The target was an EthD family reductase: MFKVTIFYPVKENDWFDMEYYLQKHVPLSRSVFGKSLKGLAIEEAYNDEKNETYQYLYKVIGHLFFEKVEDFYLNFLPNEELLRKDSENYTNVDPILQICRVIVCDHYE

The starting nanobody, numbered sequentially along its chain, was: QLQLVESGGGLVQAGGSMRLSCAASRNIEDLEVGWHRQAPGKQRELVAKIFLDLTVYADSVKGRFTISRDNTKNTVYLQMNSLKVEDTAVYYCAARLITGREPYWGQGTQVTVSS

A model of the two together, with the target as the first chain:
Amino acid sequence: MFKVTIFYPVKENDWFDMEYYLQKHVPLSRSVFGKSLKGLAIEEAYNDEKNETYQYLYKVIGHLFFEKVEDFYLNFLPNEELLRKDSENYTNVDPILQICRVIVCDHYE
Amino acid sequence: QLQLVESGGGLVQAGGSMRLSCAASRNIEDLEVGWHRQAPGKQRELVAKIFLDLTVYADSVKGRFTISRDNTKNTVYLQMNSLKVEDTAVYYCAARLITGREPYWGQGTQVTVSS
């Protein structure tokens, strides 16, 4: 299992339209990756007003799960320009991408 | 730093062929590398790109253009066949990490297709 993580770093004068991201960009991403997308997680930085020393590095983080890293490459390459262009509609922040092999992924209930 | 130097552009008649080269200052084997073009008054557009053994072509050039690379020479090629007047543009070499933010760009080479 592989994960592609999309990090939106905190920057001076940054903005992020979470509504557009969730309603437009995330569905576009699902369409691009289709059945090869095995999981999705979207995270927003926690702002703890009671802990003034807490600082976060990224406003938003996306996680895309794939069985094989090739599934990411094959779907991303033909659609890269489309996905990058759409980002102009929800943020002025250039994301950082990282590809990882998933070693452990547990859920407890 | 990555530097990219394009060569091989010039004047060619419609229906002719031309080969562009892009020499990189370092190894490009793990990079996404490709060609974009910009005609006067138009936005820069993707022509072709290669990553590992995967290739992508713009619809307007499919079947006519072929991207390839020689990793031992750190060079990317664009073979352009059956050239049309609408292929007239400045052609730019571009390279990035697949996870990278912005590509490195070459200075561009002019391709002019005359009727």

All structures and changes in binding described here were predicted by computation, not observed in experiments.

Predicted binding of the first candidate, given V56W, dropped. In the binder's CDR2, V56 had rested against target L77 and P78, whereas tryptophan reached only L77. The pose shifted, perhaps to fit the larger ring, and binder K49 lost its hydrogen bond to the target's L77 backbone and its salt bridge to E81. The starting design remained the current lead.

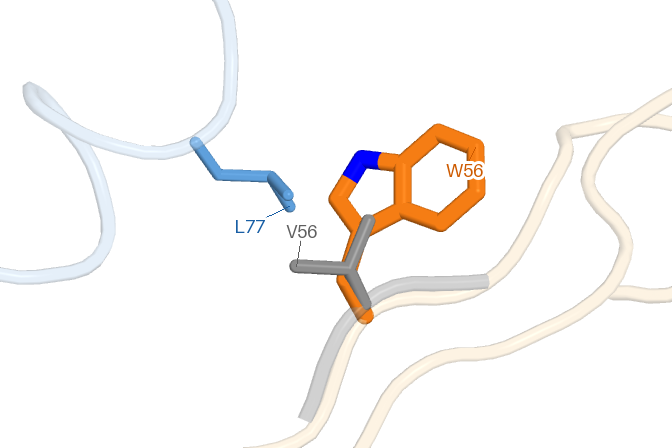
V56W beside target L77, with the old binder laid onto the new pose, the old side chain gray, the new one orange and the target blue. The close-ups each come from a single predicted structure, whose polar contacts are dashed; the discussion ignores those that don't recur across predictions.

Following R96E/I98F in CDR3, the target was predicted to be bound far less well. Binder R96 had formed a salt bridge with target E80, and I98 had lain against Y73, F76 and L77. The candidate could not be placed reliably, so charge repulsion and crowding were only possible explanations.

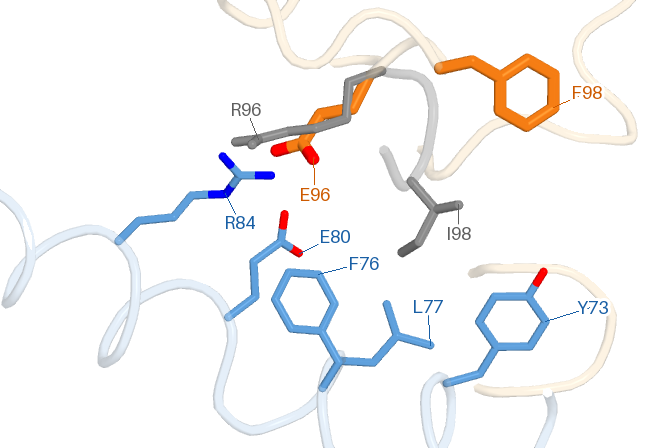
R96E/I98F laid onto the earlier design's pose, with target Y73, F76, L77, E80 and R84.

R101W seemed, in the model, favorable to binding. The CDR3 arginine had hydrogen-bonded to the backbone of target D94, but sat near the like charge of K11. Tryptophan also bonded to D94 and spread across R84, S87, D94 and P95, while binder L46 met target E81. A broad, uncharged ring plausibly suited this junction of helix and loop. The candidate became the current lead.

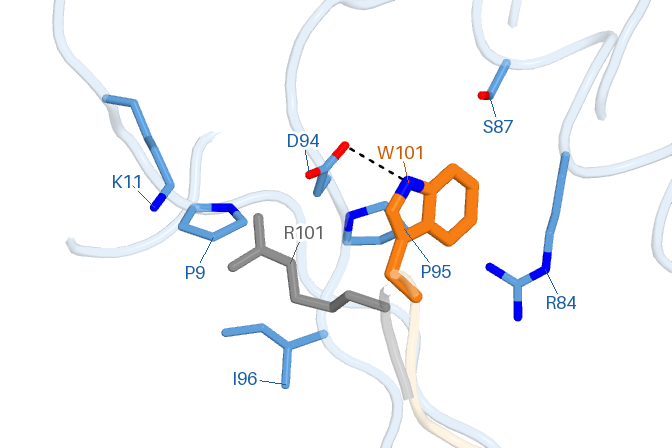
R101W among target K11, R84, S87, D94 and P95.

For E32V/L54I, the model expected binding to rise. In CDR1, valine kept the contact with target L77 while removing a negative charge near E80 and E81. In CDR2, isoleucine touched target Y73, L74 and L77, as leucine had. Relief of repulsion was the likelier cause, although the mutations were not tested apart. Both were carried forward.

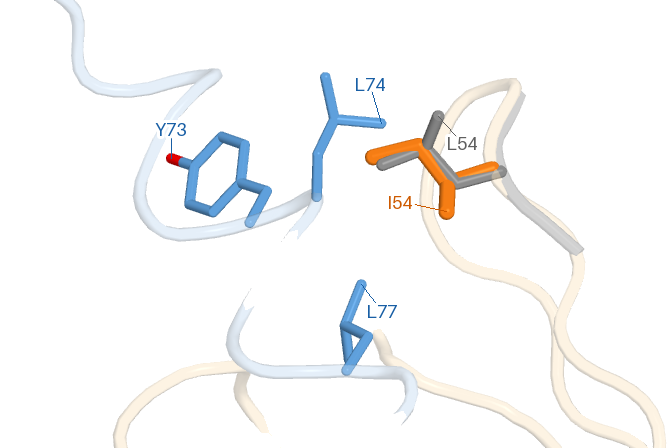
L54I against target Y73, L74 and L77.

In terms of predicted binding, I54W/R96N was neither a gain nor a loss. Binder W54 exchanged target L74 for E70. N96 replaced the salt bridge to target E80 with a hydrogen bond, but also removed a positive charge near R84. These trades may have balanced, and neither mutation was kept.

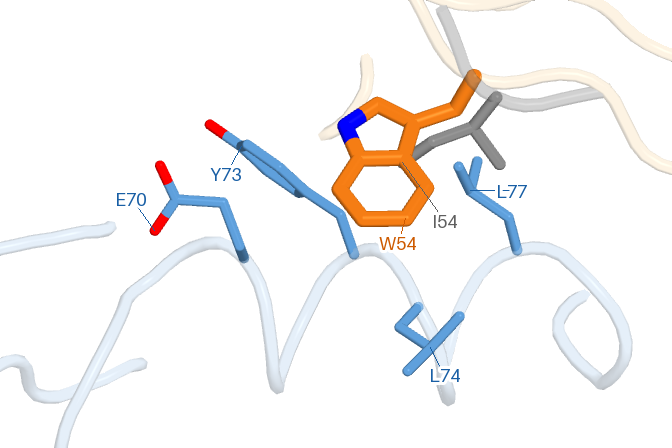
I54W with target E70, Y73, L74 and L77.

Modelled binding, given R96K/W101R, stayed about level, and the current lead was retained. Lysine preserved the salt bridge to target E80, while the restored arginine paired with D94 at the price of lying near R84. Since tryptophan had earlier outperformed arginine, K96 or the new charge pair may have offset its removal.

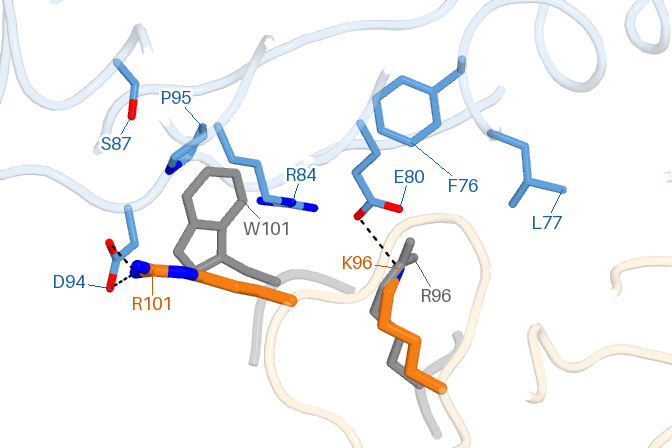
R96K/W101R near target E80, R84, D94 and P95.

Following F51G/W101Y, the target was expected to be bound less well than by the current lead. Binder F51 had covered target Y73 and L77, but glycine scarcely reached L77, and binder V32, K49 and V56 also lost their packing against it. Y101 still lay on target R84, D94 and P95, without tryptophan's hydrogen bonds. Either mutation could have contributed.

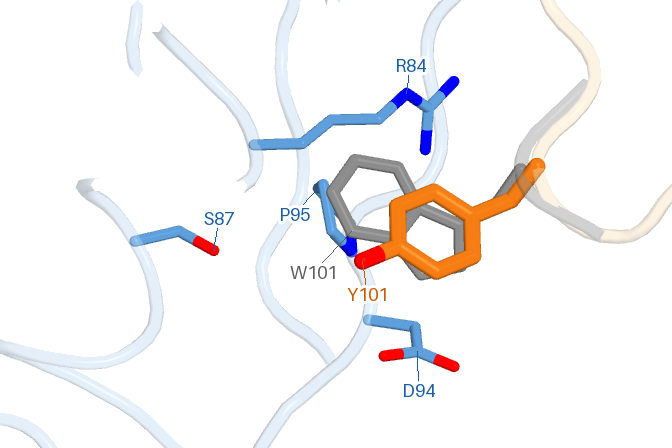
W101Y with target R84, S87, D94 and P95.

Placed in the current lead, F51K/G100A seemed inconsequential for predicted binding and was not adopted. Lysine maintained the contacts with target Y73 and L77, presumably through its hydrocarbon stem, which suggested that an aromatic ring was dispensable here. Alanine, like glycine, only grazed target R84.

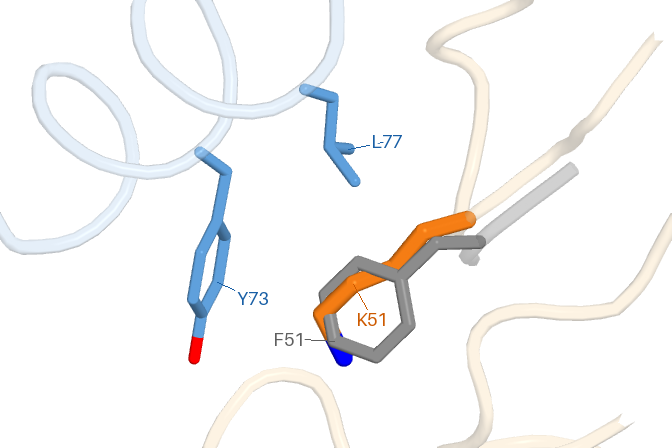
F51K against target Y73 and L77.

For V32E/W101Y, the model expected binding to fall. Glutamate still touched target L77 but returned a negative charge to the neighborhood of E80 and E81. Tyrosine retained target D94 and P95 while losing R84 and the hydrogen bonds. Renewed repulsion fitted the result, though it was not isolated.

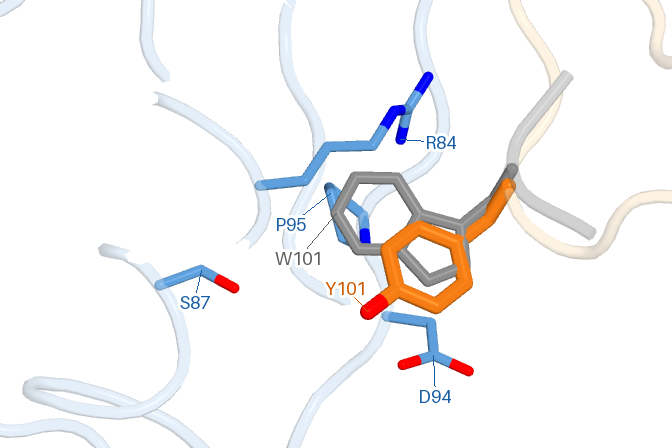
W101Y beside target R84, S87, D94 and P95.

In computed binding, G100E/W101Y was about even with the current lead, which stayed in place. Binder E100 hardly engaged target R84, while Y101 kept the backbone hydrogen bond to R84 and the packing on R84, D94 and P95. Tyrosine could thus be tolerated, hinting that F51G and V32E had been the costlier halves of their pairs.

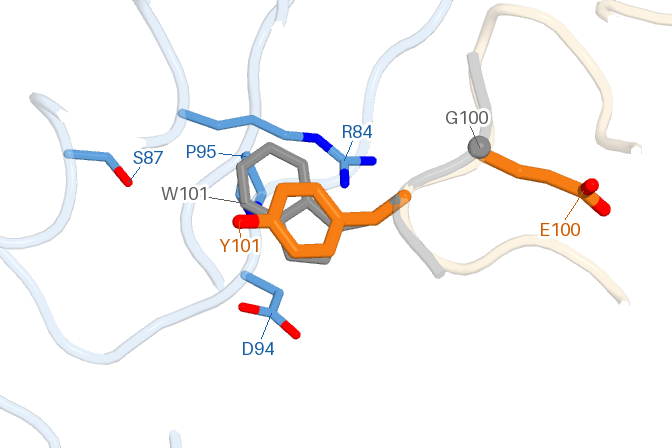
G100E/W101Y with target R84, S87, D94 and P95.

Given K49V/E102S, predicted binding dropped. Binder K49 had bridged to target E80 and E81 and hydrogen-bonded to the L77 backbone; the short, uncharged valine could do neither. S102 replaced a like-charge approach to target D94 with a hydrogen bond, but any benefit was apparently outweighed.

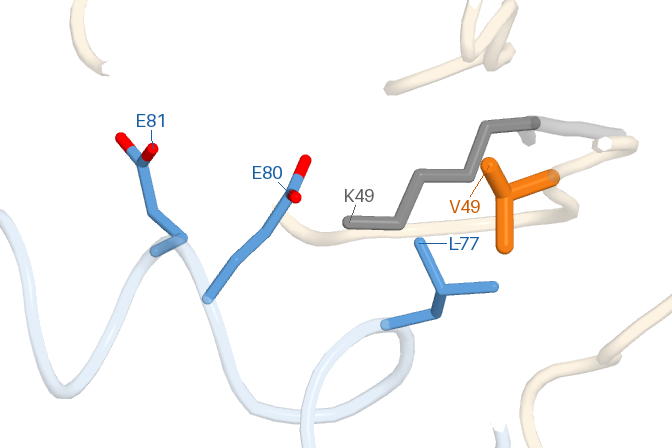
K49V near target L77, E80 and E81.

Following G100R, the target was predicted to be bound about as well as before, and the mutation was left behind. Where glycine had only brushed target R84, arginine reached I96. Binder T99 gained a backbone hydrogen bond with target L97, but W101 lost its bond to D94, so the changes may have cancelled.

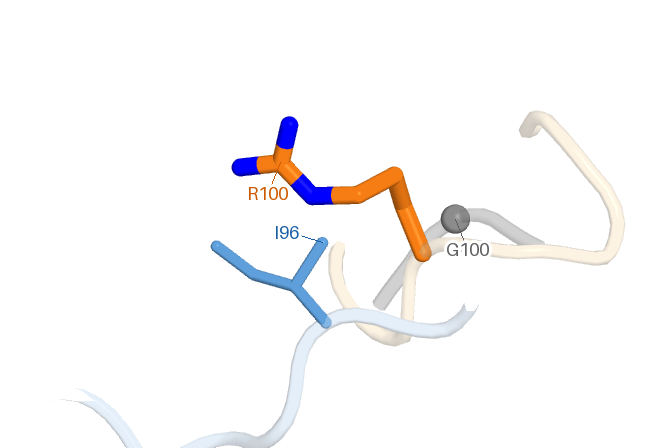
G100R beside target I96.

V32L/V56A appeared unfavorable to modelled binding. Leucine preserved the contact of binder position 32 with target L77, whereas A56 fell almost out of reach of L77 and P78. Lost nonpolar packing at position 56 was the more evident explanation, though a cost from leucine could not be excluded.

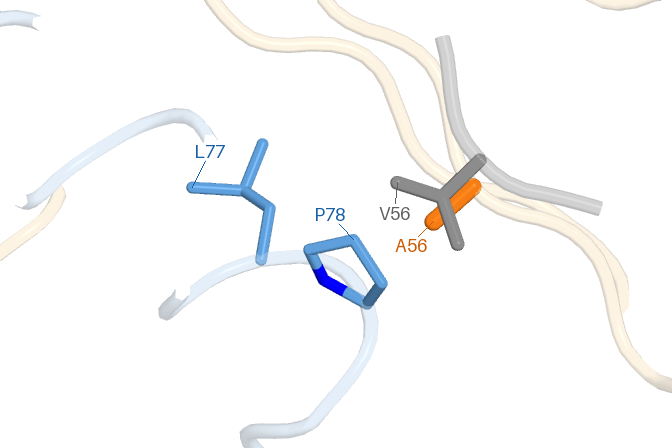
V56A with target L77 and P78.

For I54F/W101Q, the model expected a fall in binding. Phenylalanine kept the contacts with target Y73, L74 and L77 and added E70. Glutamine touched only target P95, giving up tryptophan's packing and hydrogen bonds at R84 and D94. The loss probably lay with this narrower, more flexible side chain.

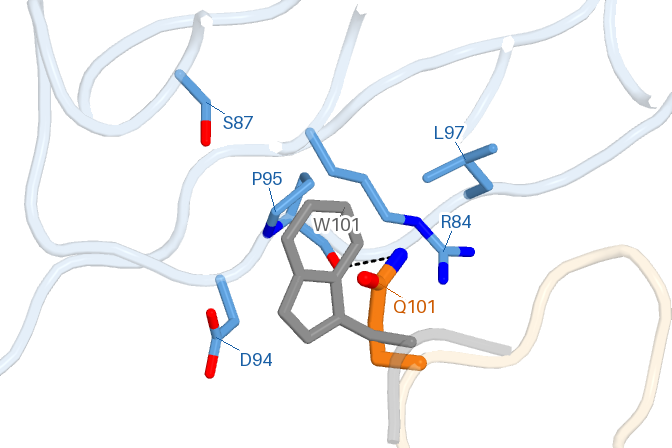
W101Q among target R84, S87, D94, P95 and L97.

In terms of predicted binding, K49L was a step backward. Leucine still rested on target L77, but the hydrogen bond to its backbone and the salt bridges to E80 and E81 were gone. This single mutation indicated that nonpolar contact could not stand in for lysine's charged tip.

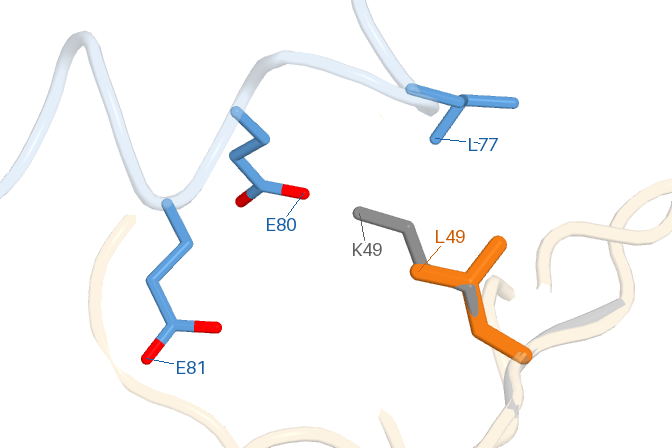
K49L beside target L77, E80 and E81.

Computed binding, given R96Q/I98N, dropped steeply. Glutamine removed the charge that had paired with target E80, and asparagine put a polar amide where isoleucine had met Y73 and L77. No dependable pose emerged, but the earlier tolerance of a neutral residue at binder position 96 cast suspicion on I98N.

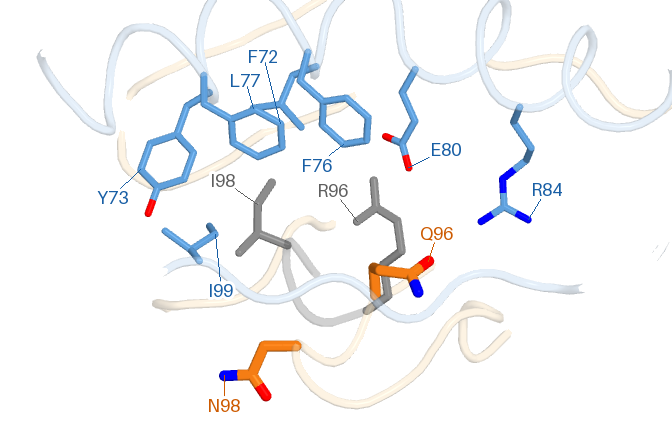
R96Q/I98N laid onto the earlier design's pose, with target Y73, F76, L77, E80 and R84.

Following K49N/G100P, the target was expected to be bound far more weakly. Neither new residue held a stable contact, so lysine's bonds to target L77, E80 and E81 vanished. Binder L46, L52 and T99 also parted from target E81, Y73 and I99, respectively. Proline may have compounded the loss of lysine by constraining the CDR3 backbone.

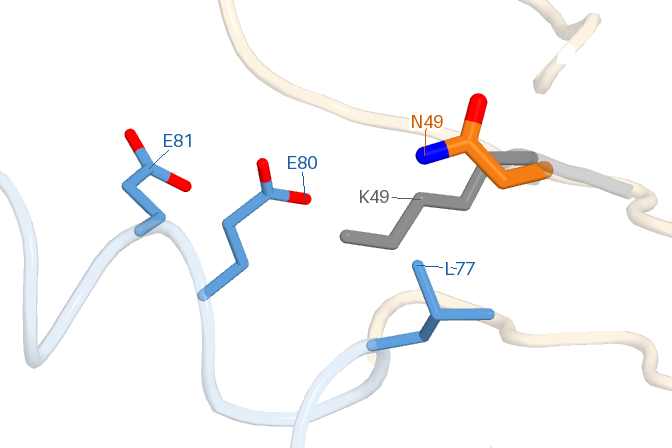
K49N with target L77, E80 and E81.

R96K/P103A, placed in the current lead, seemed favorable to predicted binding, and both mutations were kept. Lysine held the salt bridge to target E80 without arginine's closeness to R84, and binder I98 regained target F76. Position 103 made no lasting contact before or after, so any effect of alanine was presumably indirect, through the shape of the loop. The credit could not be divided.

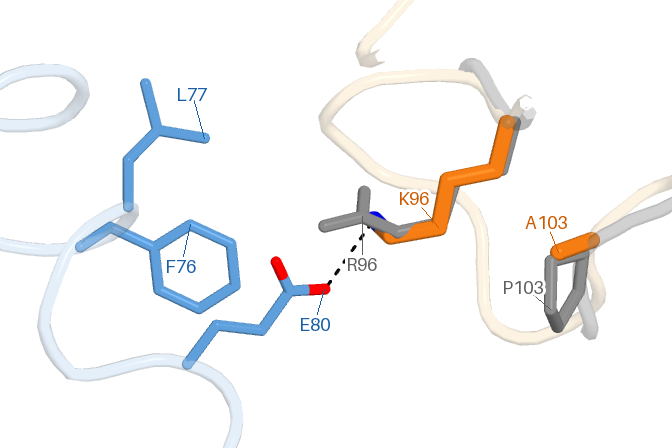
R96K/P103A with target F76, L77 and E80.

For I98F, the model expected binding to fall sharply. Phenylalanine retained isoleucine's contacts with target Y73, F76 and L77 and added F72, so the contacts did not explain the result. The rigid ring may have fitted poorly in a space suited to a branched aliphatic side chain.

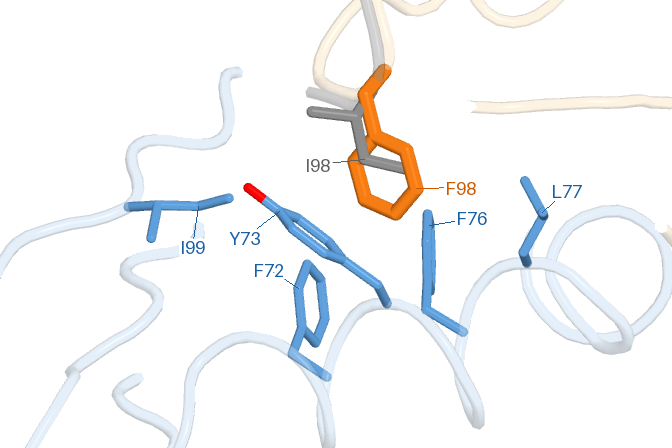
I98F among target F72, Y73, F76, L77 and I99.

The best design overall carried E32V/L54I/R96K/R101W/P103A and was predicted to bind far better than the start, with a confidently modelled interface. Its sequence was: QLQLVESGGGLVQAGGSMRLSCAASRNIEDLVVGWHRQAPGKQRELVAKIFLDITVYADSVKGRFTISRDNTKNTVYLQMNSLKVEDTAVYYCAAKLITGWEAYWGQGTQVTVSS

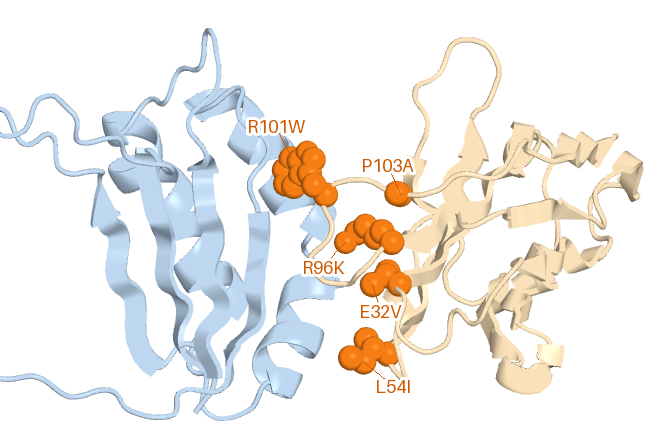
The whole final complex, with the target pale blue, the binder pale orange and the side chains that differ from the start as orange spheres.

The predictions favored a binder that covered the target's helical patch of Y73, L74, F76 and L77, along with the adjoining P78, using nonpolar side chains of suitable size. Isoleucine was preferred at binder position 98, where every candidate carrying phenylalanine or asparagine fared far worse. Valine suited position 56, with tryptophan apparently too large and alanine probably too small. Positions 51 and 54 seemed more accommodating, provided a side chain still reached target Y73 and L77, which argued against glycine at 51.

Beside that patch, the target's acidic E80 and E81 favored lysine at binder position 49 and, it appeared, a neutral residue such as valine rather than glutamate at 32. Lysine at 96, accompanied by alanine at 103, gave the best pairing with target E80 among the candidates. The surface formed by target R84, D94 and P95 favored a broad aromatic side chain at binder position 101, particularly tryptophan. Position 100 accepted varied side chains, although proline appeared only in a candidate that fared far worse. The clearest things to avoid were removing the binder's charge at 49 and replacing its side chains at 56 and 98.